Designing a nanobody against a bacterial Nudix protein

The target is a bacterial protein of the MutT/Nudix family. The site considered here is a helical surface rich in charged residues, together with the loops beside it.

Target sequence: MTQPKIGVGVLIVREGRLLLGRRRGSHGADSWSAPGGHLEFGETPEACARREVLEETGLVVGKLAKVAFTNDFFIAEKKHYVTLFMLTEDVRGTPQRCEPDKCAGWEWFSADELPQPLFAPLETLLQEGGLLPLLTGR

Starting nanobody: DVQLQASGGGSVQAGGSLRLSCVASQNIFRKGLMGWYRQVPGSQRERVALIGRKHTDYAGSVEGRFTISRDNAKNSIYLQMNNLKPEDSAVYYCRAERSGEYWGQGTQVTVSS

The two are predicted to dock like this:
Amino acid sequence: MTQPKIGVGVLIVREGRLLLGRRRGSHGADSWSAPGGHLEFGETPEACARREVLEETGLVVGKLAKVAFTNDFFIAEKKHYVTLFMLTEDVRGTPQRCEPDKCAGWEWFSADELPQPLFAPLETLLQEGGLLPLLTGR
Amino acid sequence: DVQLQASGGGSVQAGGSLRLSCVASQNIFRKGLMGWYRQVPGSQRERVALIGRKHTDYAGSVEGRFTISRDNAKNSIYLQMNNLKPEDSAVYYCRAERSGEYWGQGTQVTVSS
């Protein structure tokens, strides 16, 4: 573990609600997170976002905006991530639990009903004031 | 620089089948999102099918009739089109997304009644 990794988190908003799933089988297990994954060598954040959302939820997302990043240390797991957050309201389909070993299910939450605990990068985004305006002021 | 070449189009009577191929140049998209789109003159390109690592997605109008597949050894994706209808007539384009958005030049499919 010699370099930080780049993650992509996809904030999917439909009818004012954010899509979150409860994590399994990796760092931050049992916390709630947006769909996403590792940015791969030679891949744009948008390509990563579309790929991971399809693979994890079956949803097809279109227009994406780059909205924030966070820097998070997972000391116990010996991981360090910079997470790039993408935002979209351009989404088609109904979320499905496509990777049940990695996710316990997908649910839609309003800004005043966010579940706990949030996965650390998403919690960092919230505490830095970067999440709620995306859900309410747009 | 990624180049995509689509082929396999042609004319067929309704109820027939065609298989489209799309070959990527030297670059291999091991986990990239690829797909097929189609366009009739005067309309926007519409999604036909997408293929990722483990998941596929189909437009409702082609579900059950079209099958997308990937052959990593040949740097190719395919679209098997069965039970073709005149409404399927269009220019079909393959698309890949990884370091950028890449489109093939298109291949014409014409389905006569």

Residues are numbered sequentially along each chain, without an antibody numbering scheme. All structures and outcomes here are computed, and no measured affinity supports them.

In the starting design, the first lead, the binder's CDR3 lies along target residues E40 to T44 and reaches A47 and R50 on the helix. CDR2 meets target E55, V60 and C98. Each round is compared with the current lead.

Round 1 makes H55L+E97D+S99N, and the predicted consequence for complex formation is a large loss. In the lead, binder H55 rests against target E55 and C98, binder E97 forms a salt bridge with target R50, and binder S99 shares a backbone hydrogen bond with target G42. The variant has no reliable placement, and no single substitution can be blamed.

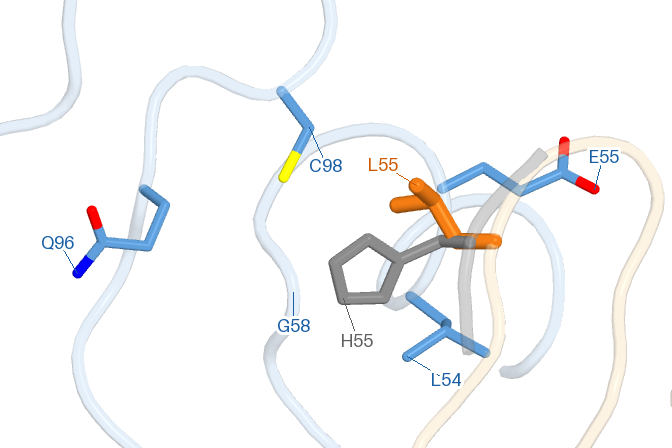
H55L near target L54, E55 and C98, with the old side chain gray, the new one orange and target residues blue. Here and below, any dashes link polar atoms that lie close in one sampled model; only those that persist from model to model count as bonds in the text.

In round 2, E97Y is predicted to perform far worse than the current lead. Glutamate lies against target A47 and R50 and complements the arginine's charge. Tyrosine is bulky and neutral, and the missing salt bridge may explain why no dependable complex emerges.

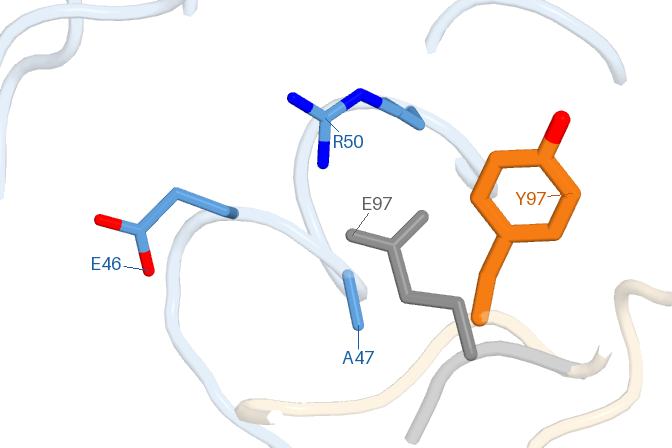
E97Y overlaid on the earlier pose, beside target E46, A47 and R50.

Round 3 tries H55F+E97L+S99D, a large setback for modelled binding. The binder's position is uncertain. Leucine cannot pair with target R50, but the simultaneous changes near target E55 and G42 may also contribute.

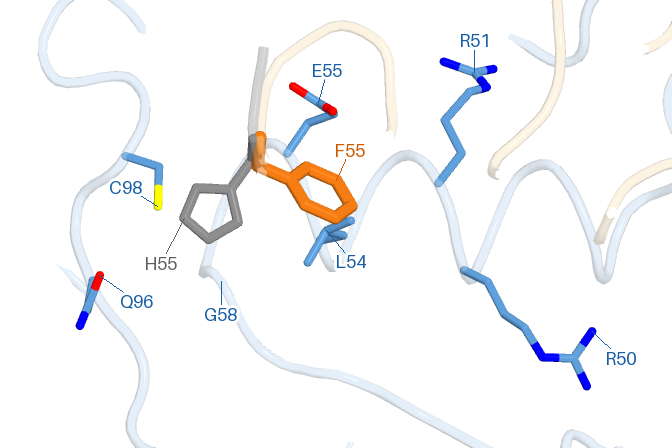
H55F overlaid on the earlier pose, near target L54, E55 and C98.

Round 4 combines R98K+S99N+G100Y, and the computed result is a large loss. Binder R98 forms a salt bridge with target E40 and hydrogen bonds to the backbone of target F41 and T44, while binder G100 only grazes target T44. Lysine keeps the charge and tyrosine adds bulk, but without a credible complex their effects cannot be separated.

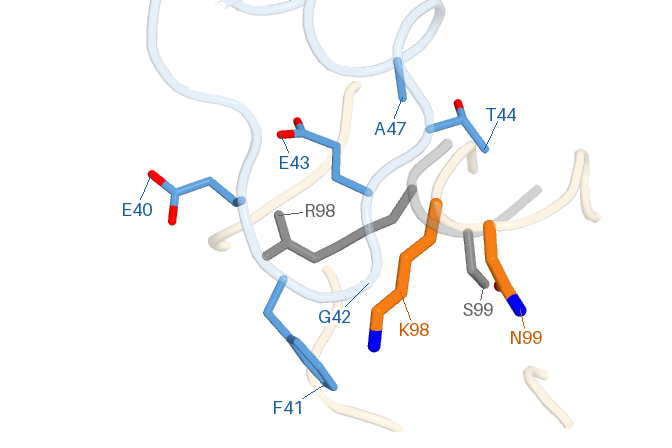
R98K and S99N beside target residues E40 to T44.

In round 5, S99D is expected to bind worse than the current lead. Serine's backbone bond to target G42 can no longer be confirmed, because the placement is uncertain. A negative charge may be unwelcome beside this acidic target loop.

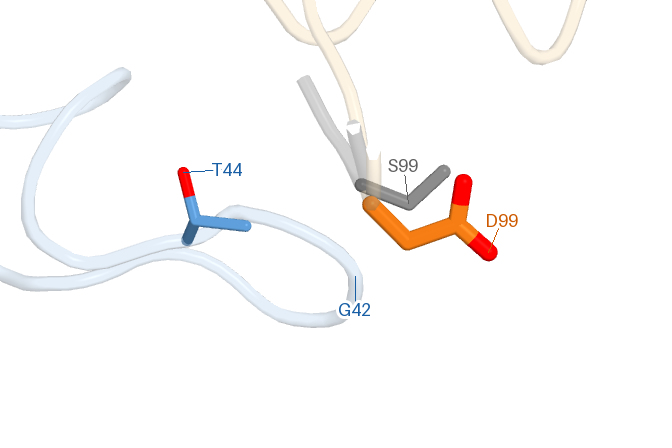
S99D with target G42 and T44.

Round 6 tries S99Y, a severe loss for predicted binding. No trustworthy arrangement emerges. Where the two backbones approach closely enough to bond, there may be little room for an aromatic ring.

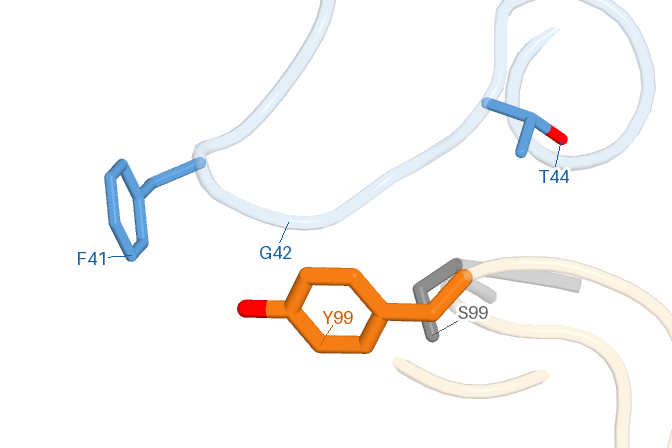
S99Y with target F41, G42 and T44.

Round 7 makes E97L alone, and predicted complex formation suffers greatly. Leucine could in principle cover target A47, but it offers target R50 no countercharge, and the binder finds no convincing position.

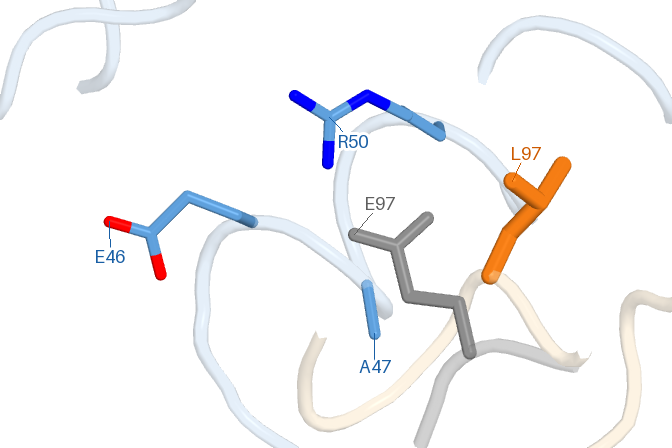
E97L overlaid on the earlier pose, beside target E46, A47 and R50.

In round 8, E97I performs far worse than the current lead in the prediction. The complex is again ill defined. A differently branched side chain does not help, suggesting that hydrophobic contact cannot replace the salt bridge to target R50.

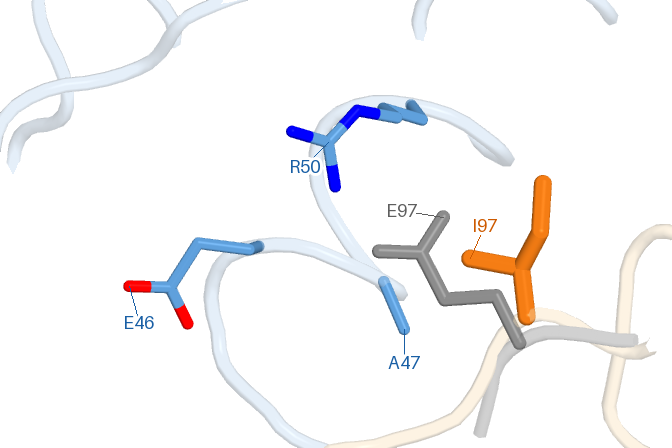
E97I overlaid on the earlier pose, beside target E46, A47 and R50.

Round 9 isolates S99N, a loss for computed binding. Asparagine retains the backbone hydrogen bond to target G42, so the contacts do not explain the decline. Because asparagine is neutral, charge alone cannot account for the results at this position, and size or shape may matter.

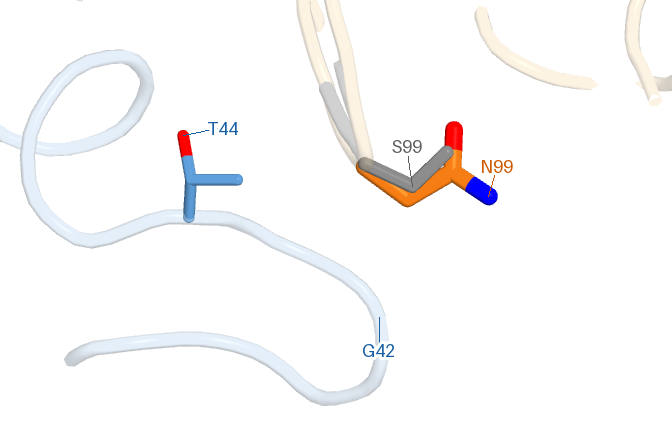
S99N with target G42 and T44.

Round 10 makes G32A in CDR1, and the predicted consequence is a large gain. Neither glycine nor alanine touches the target consistently. Elsewhere, binder R53 gains a salt bridge with target E40 and contact with target R51, while binder framework residue R47 reaches target V60. Alanine restricts backbone freedom, so it may act indirectly by steadying the loops. This variant becomes the current lead.

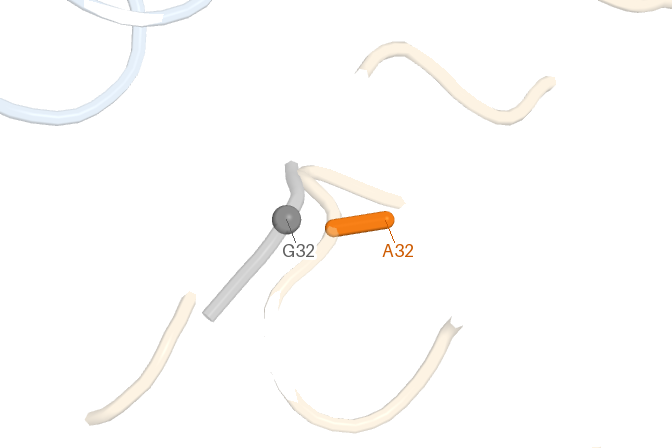
G32A, with no target residue close enough to be drawn.

In round 11, E97S is predicted to perform far worse than the current lead. Serine hardly reaches target A47 and R50, and its predecessor's salt bridge is gone. Binder E101 pairs with target R50 instead, and binder R53 with target E55. However, binder R53 loses contact with target R51, and both it and binder K54 lose their backbone hydrogen bonds to target E55. The replacement salt bridges apparently do not compensate.

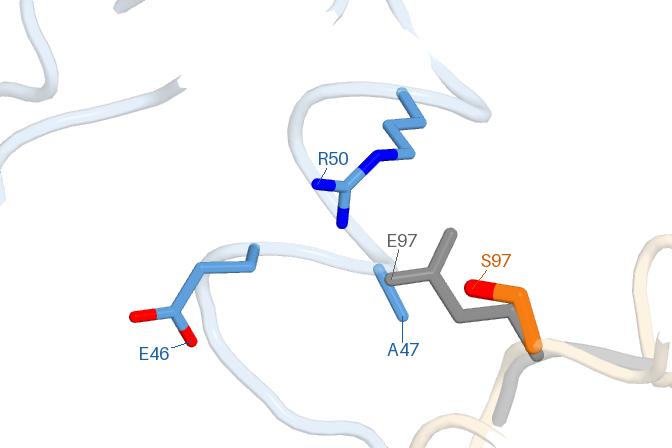
E97S with target E46, A47 and R50.

Round 12 tries H55F alone, a large loss for modelled binding. In the current lead, histidine touches target L54, E55 and G58 and makes a backbone hydrogen bond to E55. Phenylalanine keeps only the packing against target L54 and E55. Binder R53 and K54 also lose their backbone bonds to target E55, and R53 leaves target R51, suggesting that the larger, nonpolar ring unseats CDR2.

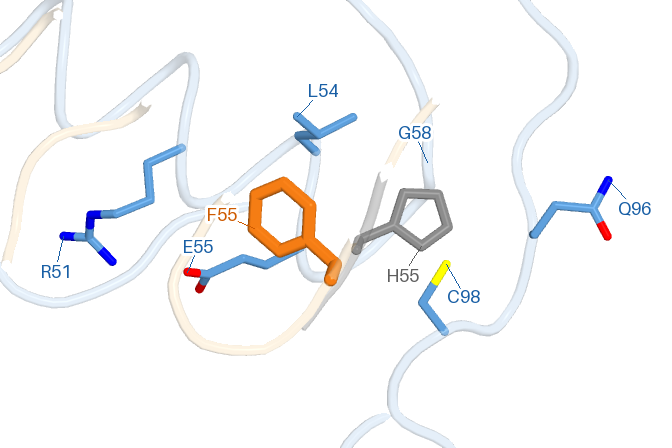
H55F near target R51, L54, E55 and G58.

Round 13 combines L50V+R98F+S99T, and the computed result is a gain. Valine preserves leucine's hydrophobic contact with target V60. Phenylalanine gives up arginine's salt bridges to target E40 and E43 and its bond to target F41, but lies against target G42 and E43 and keeps the backbone bond to target T44. It also removes a positive charge near target R51. Threonine nestles against target G42, which serine only brushes in the current lead. Closer packing and less repulsion may help, though no substitution can be credited alone. All three are carried forward.

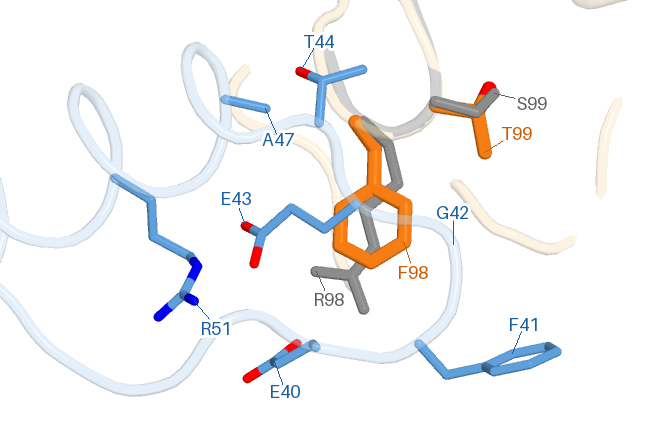
R98F and S99T near target E40 to T44 and R51.

In round 14, D57N is expected to bind better than the current lead. Both side chains touch target V60, but asparagine adds a hydrogen bond to the backbone of target G58. Its amide can donate a hydrogen bond, which aspartate's carboxylate cannot, and this probably explains the gain. The substitution is kept.

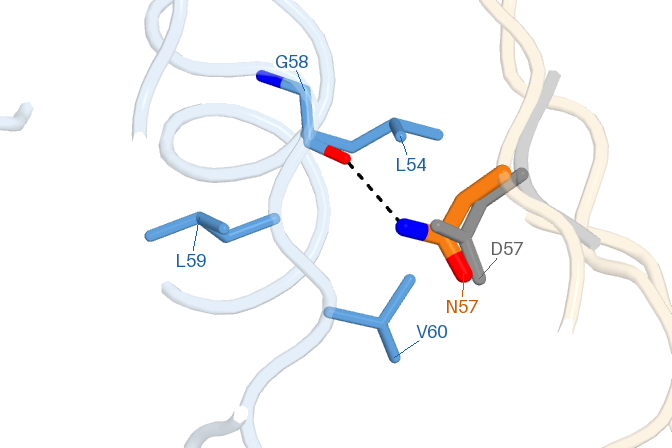
D57N with target L54, G58, L59 and V60.

Round 15 tries H55Y+E97T+F98Y, a severe loss for predicted binding. The substitutions affect binder H55, now hydrogen bonded to target E55, the salt bridge to target R50, and the ring against target G42 and E43. No reliable complex emerges. The outcome agrees with earlier single changes at binder positions 55 and 97, and says little about F98Y itself.

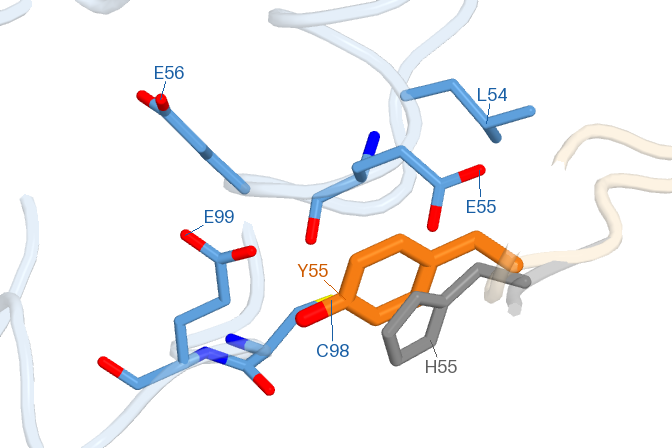
H55Y overlaid on the earlier pose, near target L54, E55 and C98.

Round 16 makes T99P, and predicted complex formation suffers greatly. Proline trades threonine's contact with target G42 for a backbone hydrogen bond to target T44, while binder F98 loses its own backbone bond to that residue. The rigid ring probably distorts this stretch of CDR3.

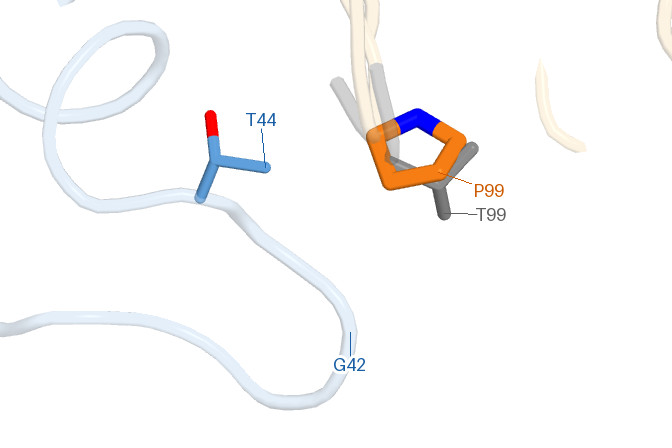
T99P with target G42 and T44.

The best design is therefore the lead from round 14, carrying G32A+L50V+D57N+R98F+S99T. It is predicted to bind far better than the start, with a confidently modelled interface.

Final nanobody: DVQLQASGGGSVQAGGSLRLSCVASQNIFRKALMGWYRQVPGSQRERVAVIGRKHTNYAGSVEGRFTISRDNAKNSIYLQMNNLKPEDSAVYYCRAEFTGEYWGQGTQVTVSS

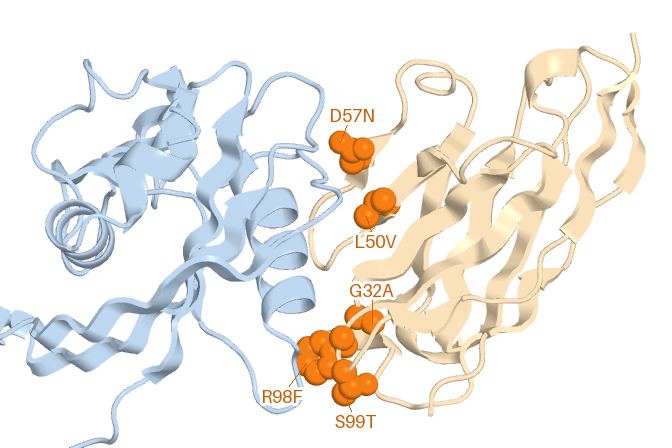
The final complex, with the target pale blue, the binder pale orange and side chains that differ from the start shown as orange spheres.

Against this target, the predictions favor glutamate at binder position 97, opposite target R50, and histidine at 55, beside target L54 and E55, with the neighboring CDR2 backbone bonds intact. They favor a neutral hydrogen bond donor at binder 57 for the target G58 backbone, and alanine over glycine at binder 32, which appears to help binder R53 reach target E40. Valine at binder 50 against target V60, with phenylalanine at 98 and threonine at 99 along target G42 to T44, is supported only as a set. The changes to avoid are removing the charge at binder 97, placing phenylalanine at 55, and putting aspartate, asparagine, tyrosine or proline at 99.